Reshaping an antibody against an acetyl/propionyl-CoA carboxylase subunit

The target, from the alpha subunit of a bacterial acetyl/propionyl-CoA carboxylase: MEKEGNKMIGSVLSPMPGIITEIFVQVGDKVNTEDELMILEAMKMENPIVAPVPGTVLEIKVAVQEHVQSDQVLVVIK

The starting antibody Fv: VH: QVQLVQSGAEVKKPGSSVKVSCKASGGTSSNYIISWVRQAPGQGLEWMGGIYLSPGYTNYAQKFQGRVTITADESTSTAYMELSSLRSEDTAVYYCAREDIWDDGFAMDVWGKGTTVTVSS VL: QSVLTQPPSVSAAPGQKVTISCSGSSSNIGRWGASWYQQLPGTAPKLLIYDNNKRPSGIPDRFSGSKSGTSATLGITGLQTGDEADYYCGTVDLDLDGGWVFGGGTKLTVL

Predicted complex (target, then binder):
């Protein structure tokens, strides 16, 4: 069974609009799948943003207190 | 010991497509990226794109965006690269290579032997 | 033009030493270091050096690597005729979302 890849490799997207309240990682960190990267506050709830793949954090494109939109790139992992 | 076994040589006409396979034997599952690197005659190495075998996420070089499709079958540990709208300048040896995401630094640590694709009329 | 710059050729006599440079930028070698690949005539590339200066099992210690700033260097001592090959540096580049870039390659001739 063959799967076509998703163009989102290397990019961790926001699932919804909200505010980044905490960032747990820095550039250069090794992460595993499901490791918590940051907290997105949306709809009065804290939503952990987790790594979808293992790899190295190449870039963090947002800051604490930044307002983000759905599908906005938050972190690049490779 | 991991080996990457690629499909055989292809002779293609301009405007057609080619799909090259790369099977990992002895490899582990979701910890690897398979990258595709081509080398035209007398030329250097050119990265085309890569895929995580699980869950199948891809990254493509901008030059090949829209013409290359990289896919994987996790159950057989096989990656595929399909290049469409072939031109004579696509004549090259196409390599697959493994990237181990847990080792220090970034490196392609295992390479296939290459698949020669010749595009001629 | 390659993103990573290597000399097109180098040469030296058997037993001598050569170095091969690879000049990059802060978005690639400066941040992520480099790996080096040997391509013997008619064969696939083979990993020679990773993470700037580390050797995979089976690579002799006469091959060495280093990084300074945004540049990487491959060193080969005790040159042998079997070392005649093309040598490539490679790394990932942040400006390409972790895509790979390679140097243009350096042809080593042992005379």
């Amino acid at each position: 069974m063959e799967k076509e890849g998703n163009k989102m490799i290397g990019s961790v997207l926001s699932p919804m609009p909200g505010i980044i309240t905490e960032i747990f990682v820095q550039v250069g960190d090794k992460v595993n799948t499901e490791d918590e990267l940051m907290i997105l506050e949306a709809m009065k709830m804290e939503n952990p943003i987790v790594a979808p793949v293992p790899g190295t954090v190449l870039e963090i494109k947002v800051a604490v207190q930044e307002h983000v939109q759905s599908d906005q790139v938050l972190v690049v992992i490779k | 010991q991991v080996q990457l076994v690629q499909s055989g040589a292809e002779v293609k006409k301009p405007g057609s497509s080619v799909k090259v396979s790369c099977k990992a034997s002895g490899g582990t599952s979701s910890n690897y990226i398979i990258s595709w690197v081509r080398q035209a005659p007398g030329q250097g190495l050119e990265w085309m794109g890569g895929i995580y075998l699980s869950p199948g996420y891809t990254n493509y070089a901008q030059k090949f965006q829209g013409r290359v499709t990289i896919t994987a079958d996790e159950s057989t540990s096989t990656a595929y690269m399909e290049l469409s709208s072939l031109r004579s300048e696509d004549t090259a040896v196409y390599y697959c290579a493994r990237e181990d995401i847990w080792d220090d630094g970034f490196a392609m640590d295992v390479w296939g032997k290459g698949t020669t694709v010749t595009v001629s009329s | 033009q390659s993103v990573l710059t290597q000399p097109p050729s180098v040469s030296a006599a058997p037993g001598q030493k050569v170095t091969i440079s690879c000049s990059g930028s802060s978005s690639n070698i400066g941040r992520w270091g480099a790996s080096w690949y040997q391509q013997l005539p008619g064969t696939a590339p083979k990993l020679l050096i990773y993470d700037n200066n580390k050797r995979p099992s089976g690579i002799p210690d006469r091959f060495s690597g280093s990084k300074s700033g945004t540049s990487a260097t491959l060193g080969i001592t005790g040159l042998q005729t079997g070392d005649e090959a093309d040598y490539y540096c490679g790394t990932v580049d942040l400006d390409l979302d972790g895509g790979w870039v390679f140097g243009g390659g350096t042809k080593l001739t042992v005379l």

The site combines loop residues I9 and P52 to P54 with strand residues K30, T56, L58, E59 and K78. At the start, CDR-H2 lies against I9 and V53, CDR-H3 reaches from K30 to K78, and the light chain gathers around L58. Binder residues carry H: or L: for heavy or light chain, target residues have no prefix, and numbering is sequential along each chain.

All structures and binding outcomes here are computer predictions, not measurements. Each candidate is built on, and compared with, the best design so far, called the reference.

Is H:P55Q a help, a hindrance or neither? Result: a predicted help, and it enters the reference. This CDR-H2 residue rests against V53 as either proline or glutamine, so the contacts leave the gain unexplained. Removing proline's ring may let the loop settle more comfortably.

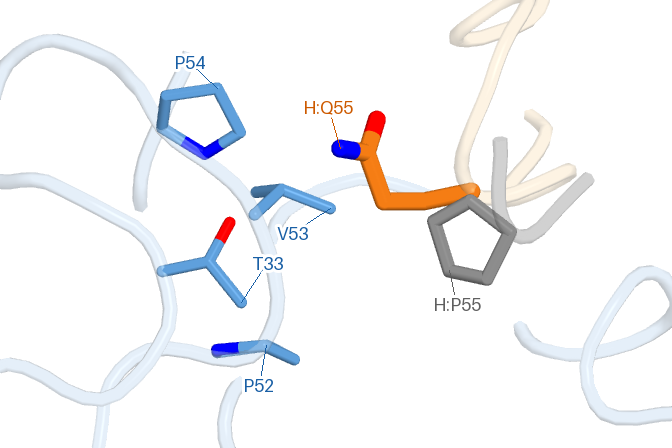
H:P55Q beside T33, P52, V53 and P54, with the old side chain gray, the new one orange and target residues blue. Dashes in these pictures mark polar contacts in a single prediction; some don't hold up in repeat predictions, and the text doesn't count them.

Does L:L94R/L:G98T make a better binder? Result: no, a poorer one is predicted. In CDR-L3, L:L94 lies against L58 and E59, while L:G98 only grazes L58 and K78. The candidate cannot be placed reliably. Losing leucine's nonpolar fit or glycine's flexibility could be responsible.

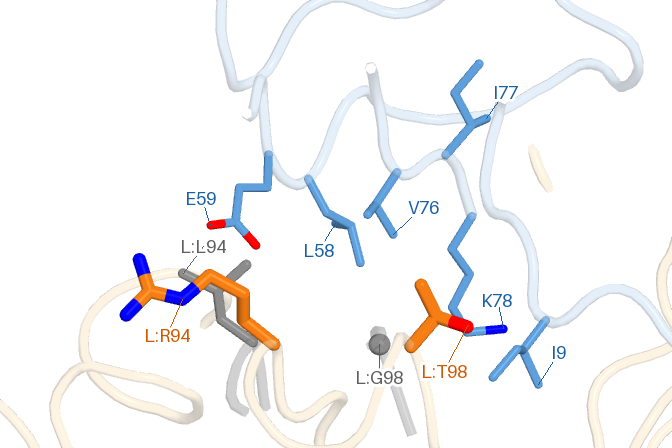
L:L94R and L:G98T with L58, E59, V76 and K78.

Does H:Y57Q/L:G98W sacrifice binding strength? Result: yes, predicted strength falls sharply. The ring of H:Y57 in CDR-H2 covers K7, I9, P52 and V53, a largely nonpolar surface that glutamine probably suits less well. Tryptophan may also crowd CDR-L3, but no dependable pose emerges to show either effect.

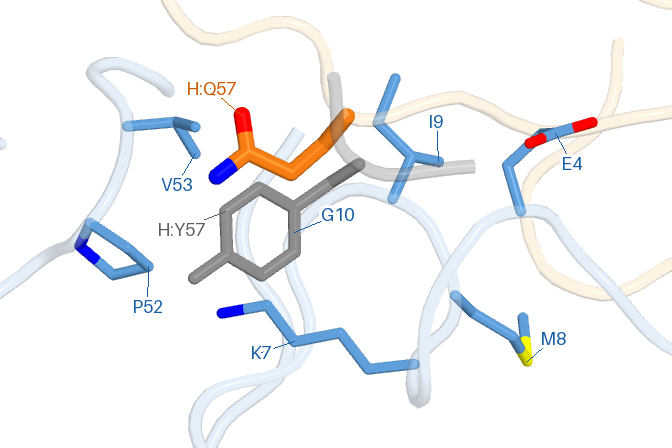
H:Y57Q near K7, I9, P52 and V53.

What is the verdict on H:D103T/L:D97W? Result: a help in the model, and both replacements carry forward. In CDR-H3, threonine keeps aspartate's backbone hydrogen bond to K30. In CDR-L3, an aspartate that skimmed L58, K61 and V76 becomes a tryptophan resting on V73 and V76, and H:I33 now meets K78. Covering those valines is a plausible benefit, though the two replacements are not separated.

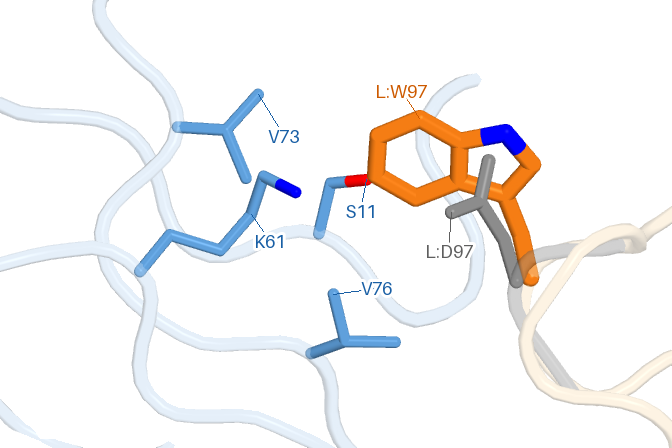
L:D97W among S11, K61, V73 and V76.

Is the H:Y52F/H:N59T version better than the reference? Result: no, it is expected to bind far worse. In CDR-H2, phenylalanine keeps tyrosine's contact with V53 and P54 but loses I9. Threonine still touches I9 and adds a hydrogen bond to its backbone. L:W32 gains V27, while H:I33 loses K78. The new hydrogen bond apparently cannot offset the other changes.

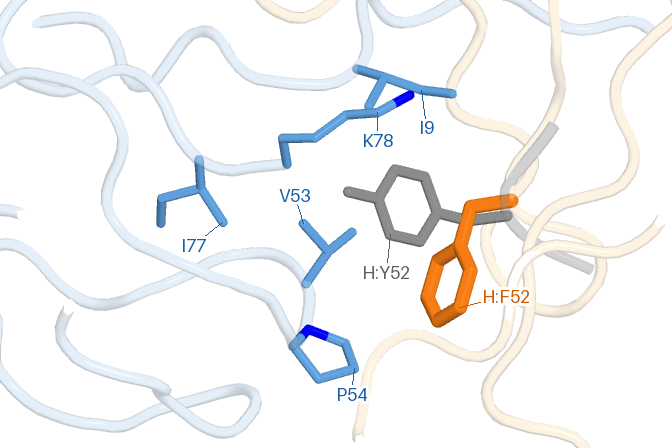
H:Y52F with I9, V53, P54 and K78.

Does H:I101V/L:G98N give up strength? Result: yes, a great deal, by prediction. In CDR-H3, valine preserves the K30 backbone bond and P54 contact, adding G55. Asparagine trades glycine's backbone bond to K78, present in this reference, for contact with L58 and a hydrogen bond to E59. L:W32 gains T56, but L:W97 leaves V73 and V76, and H:I33 leaves K78. A displaced CDR-L3 may be the problem.

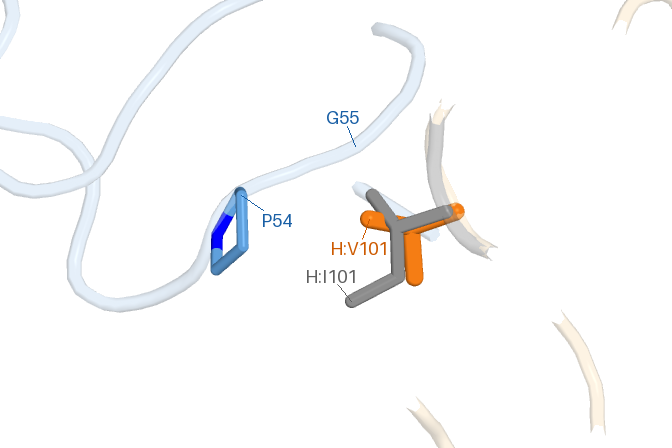
H:I101V next to P54 and G55.

Does H:F106S help or hinder? Result: it is a major predicted hindrance. This CDR-H3 phenylalanine lies across T56, L58 and K78, and with serine the model finds no convincing arrangement. A small polar group probably cannot cover that stretch of strand surface.

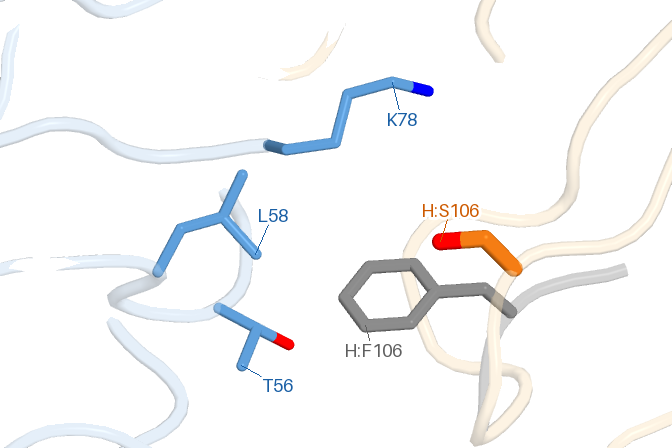
H:F106S facing T56, L58 and K78.

Would H:T103D/L:V92L bind better? Result: no, much worse in the model. The restored aspartate only brushes K30, without the backbone bond. Leucine in CDR-L3 touches K78 as valine did, and H:Y52 loses P54. Since aspartate made that bond in earlier designs, the larger leucine may be shifting the fit.

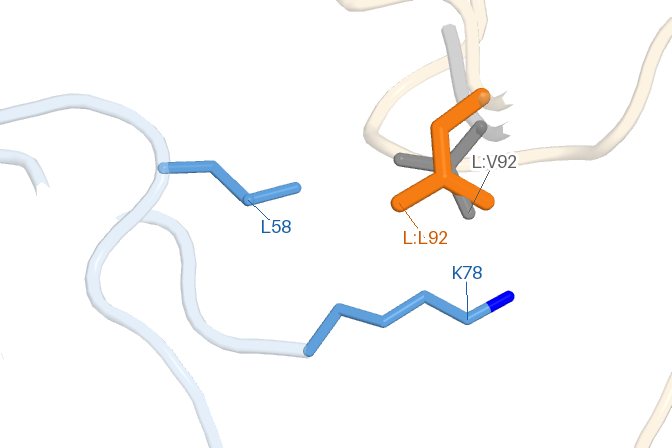
L:V92L beside L58 and K78.

Is strength sacrificed with H:Y52R/H:E99Y? Result: yes, the computed loss is large. The pair removes the ring lying on I9, V53 and P54, along with the negative charge in CDR-H3 that forms a salt bridge with K78. Either loss could matter, and the candidate has no trustworthy pose.

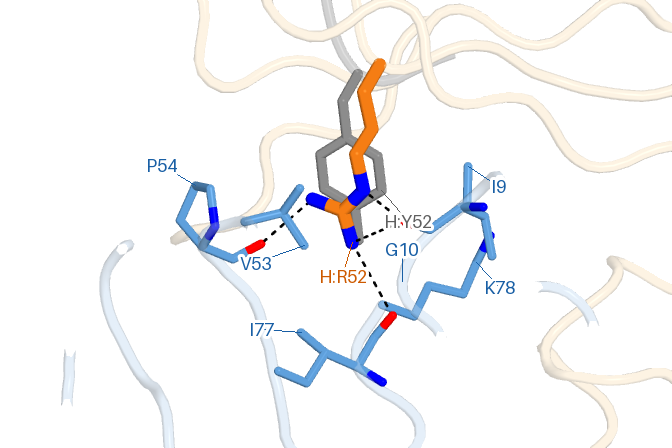
H:Y52R near I9, V53, P54 and K78.

How does L:W97V/L:G98D fare? Result: it hinders predicted binding severely. The reference has tryptophan on V73 and V76 and glycine's backbone bonded to K78. The candidate's placement is uncertain. Valine may be too short to cover that patch, and aspartate may constrain the loop.

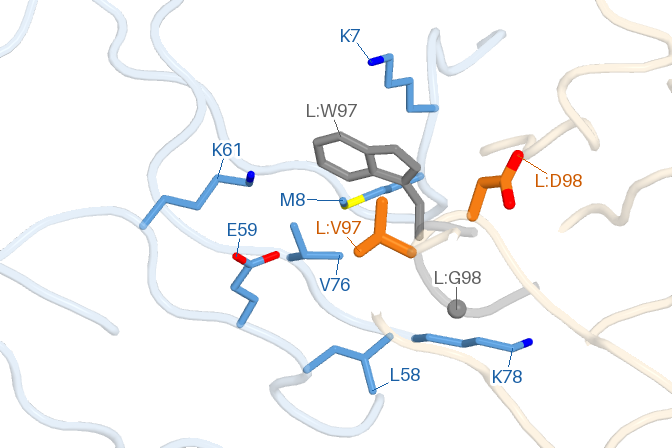
L:W97V and L:G98D with L58, E59, K61, V76 and K78.

Does H:Q55P/L:W97D improve on the reference? Result: no, it is predicted to be far poorer. Both positions revert to their starting residues. Proline still meets V53, but aspartate gives up V73 and V76 and scarcely reaches L58, while H:I33 loses K78. H:T103 remains, so it seems unable to sustain the earlier gains alone.

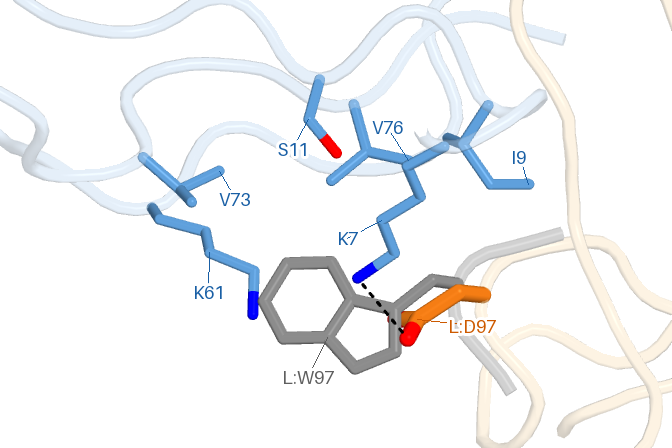
L:W97D near K61, V73 and V76.

Does H:G105Y/L:L94G cost binding strength? Result: yes, modelled strength drops steeply. A CDR-H3 glycine at the fringe of K30 becomes bulky, while the leucine against L58 and E59 loses its side chain. Crowding and lost packing are both possible, with no reliable pose to distinguish them.

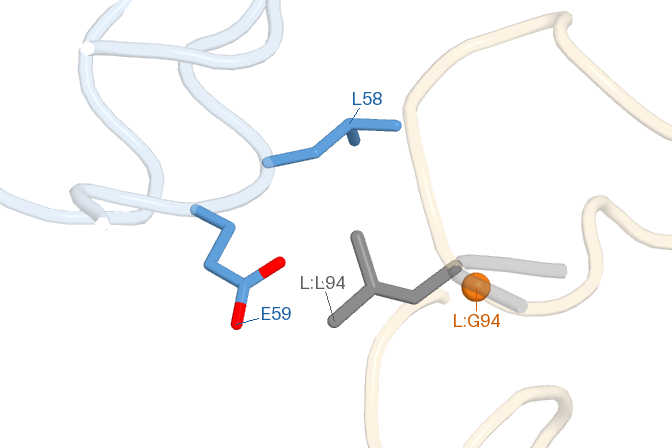
L:L94G beside L58 and E59, with the candidate laid onto the earlier design's pose.

Is H:G56D/H:F106G helpful, harmful or neutral? Result: very harmful to predicted binding. H:G56 in CDR-H2 lightly touches E4, G5 and N6, so aspartate could bring like charges together. Removing the H:F106 ring from T56, L58 and K78 may be enough by itself, given the serine result. The model cannot settle on a complex.

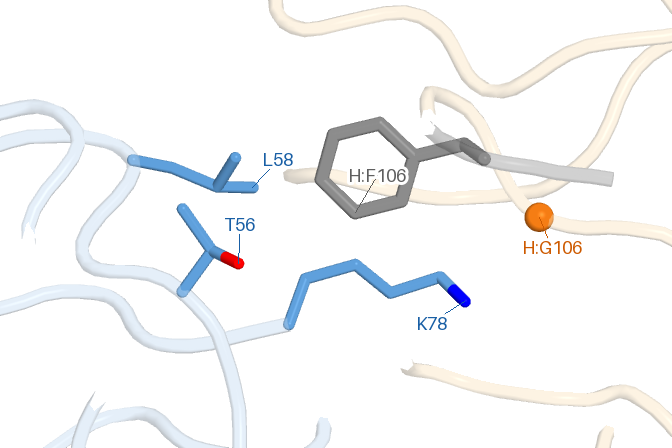
H:F106G opposite T56, L58 and K78.

Is L:W32G the better binder? Result: no, it is expected to be much weaker. This CDR-L1 tryptophan leans on L58, whereas glycine makes no consistent contact. L:R31 gains a hydrogen bond to the L58 backbone and L:V92 moves against L58, but H:I33 loses K78. These adjustments seem a poor substitute for the broad ring.

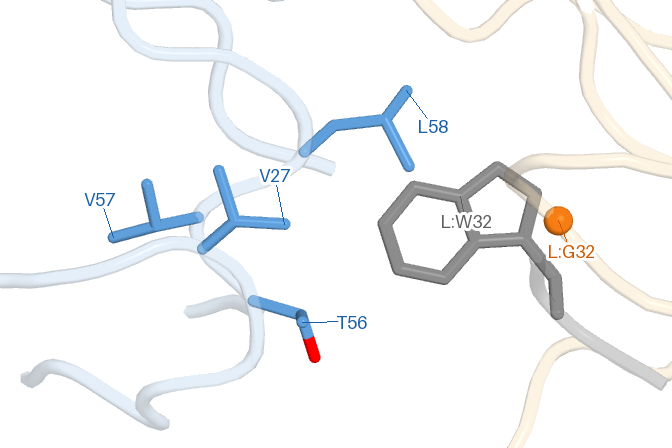
L:W32G with V27, T56, V57 and L58.

Does H:G50R/H:I101L weaken binding? Result: yes, greatly, in the prediction. H:G50 in CDR-H2 just reaches I9, and may leave no room for arginine. Leucine changes the branching of the residue that touches P54 and bonds to K30 through its backbone. With no credible pose, the cause stays open.

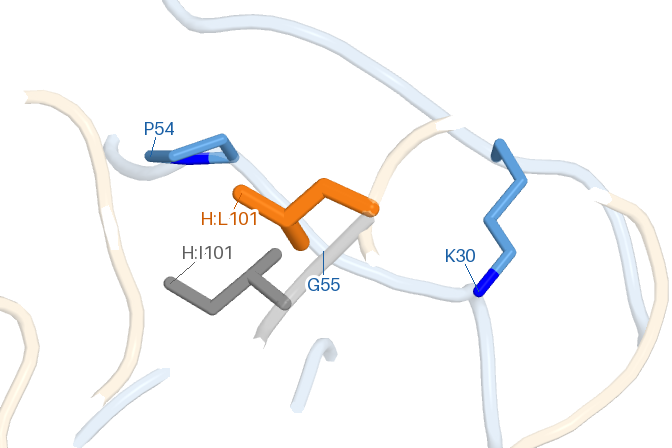
H:I101L near K30, P54 and G55.

What is the verdict on H:N59H/H:I101V? Result: a predicted help, and both join the reference. Histidine sits on I9 as asparagine did, perhaps covering it better with its ring. Valine retains P54 and the K30 bond. H:W102 loses P54 and L:G98 loses its K78 bond, so the contacts do not readily explain the gain. Valine's presence here points to L:G98N as the likelier liability in their earlier pairing.

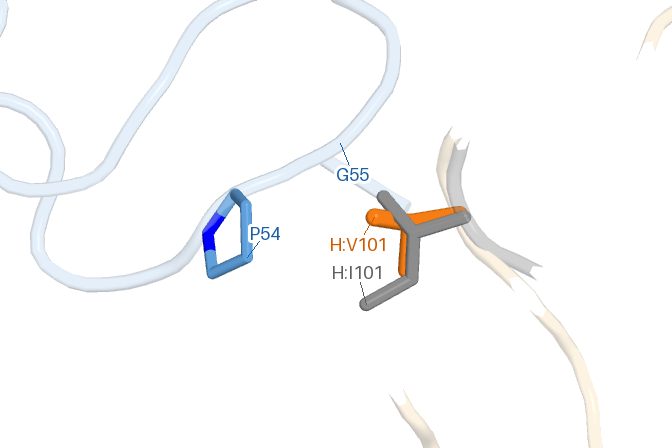
H:I101V alongside P54 and G55.

Does H:F106L yield a better binder? Result: no, a far poorer one is predicted. Leucine loses T56 and L58 and hardly reaches K78. New contacts from framework residues H:T71 and H:D73 to E2 do not make up for it. Being hydrophobic seems insufficient here without phenylalanine's size and flat face.

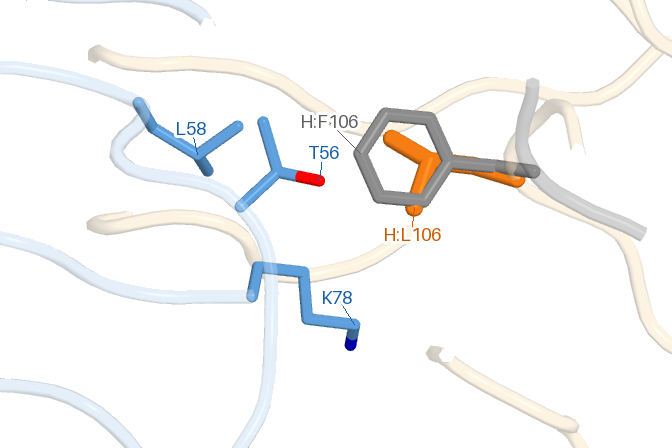
H:F106L with T56, L58 and K78.

The best design overall carries H:P55Q/H:N59H/H:I101V/H:D103T/L:D97W and is predicted to bind far better than the start. Its modelled interface is moderately confident, and includes framework contacts with the target's M1, E2 and K3 that no replacement directly tested.

The final sequences: VH: QVQLVQSGAEVKKPGSSVKVSCKASGGTSSNYIISWVRQAPGQGLEWMGGIYLSQGYTHYAQKFQGRVTITADESTSTAYMELSSLRSEDTAVYYCAREDVWTDGFAMDVWGKGTTVTVSS VL: QSVLTQPPSVSAAPGQKVTISCSGSSSNIGRWGASWYQQLPGTAPKLLIYDNNKRPSGIPDRFSGSKSGTSATLGITGLQTGDEADYYCGTVDLDLWGGWVFGGGTKLTVL

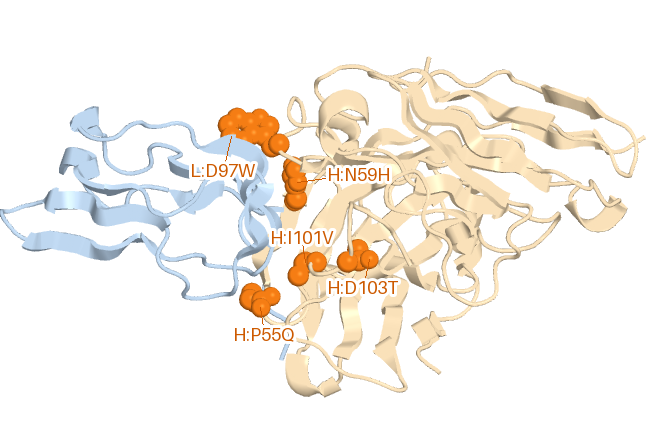
The whole final complex, with the target pale blue, the binder pale orange and side chains that differ from the start as orange spheres.

For this target, the predictions favor broad aromatic side chains over the strands. The clearest cases, each tested alone, are H:F106 across T56, L58 and K78, and L:W32 on L58. Paired replacements also support L:W97 on V73 and V76, L:L94 against L58 and E59, and tyrosines at H:52 and H:57 around I9 and V53.

Around that core, the favored design has glutamine at H:55, histidine on I9 at H:59, an acid at H:99 for K78, and compact, branched residues at H:101 and H:103 whose backbones bond to K30. The predictions argue against shrinking the aromatic residues, or giving up packing for an extra hydrogen bond. They also discourage enlarging L:V92 or the glycines at L:98, H:50, H:56 and H:105, although those changes were only tried in pairs.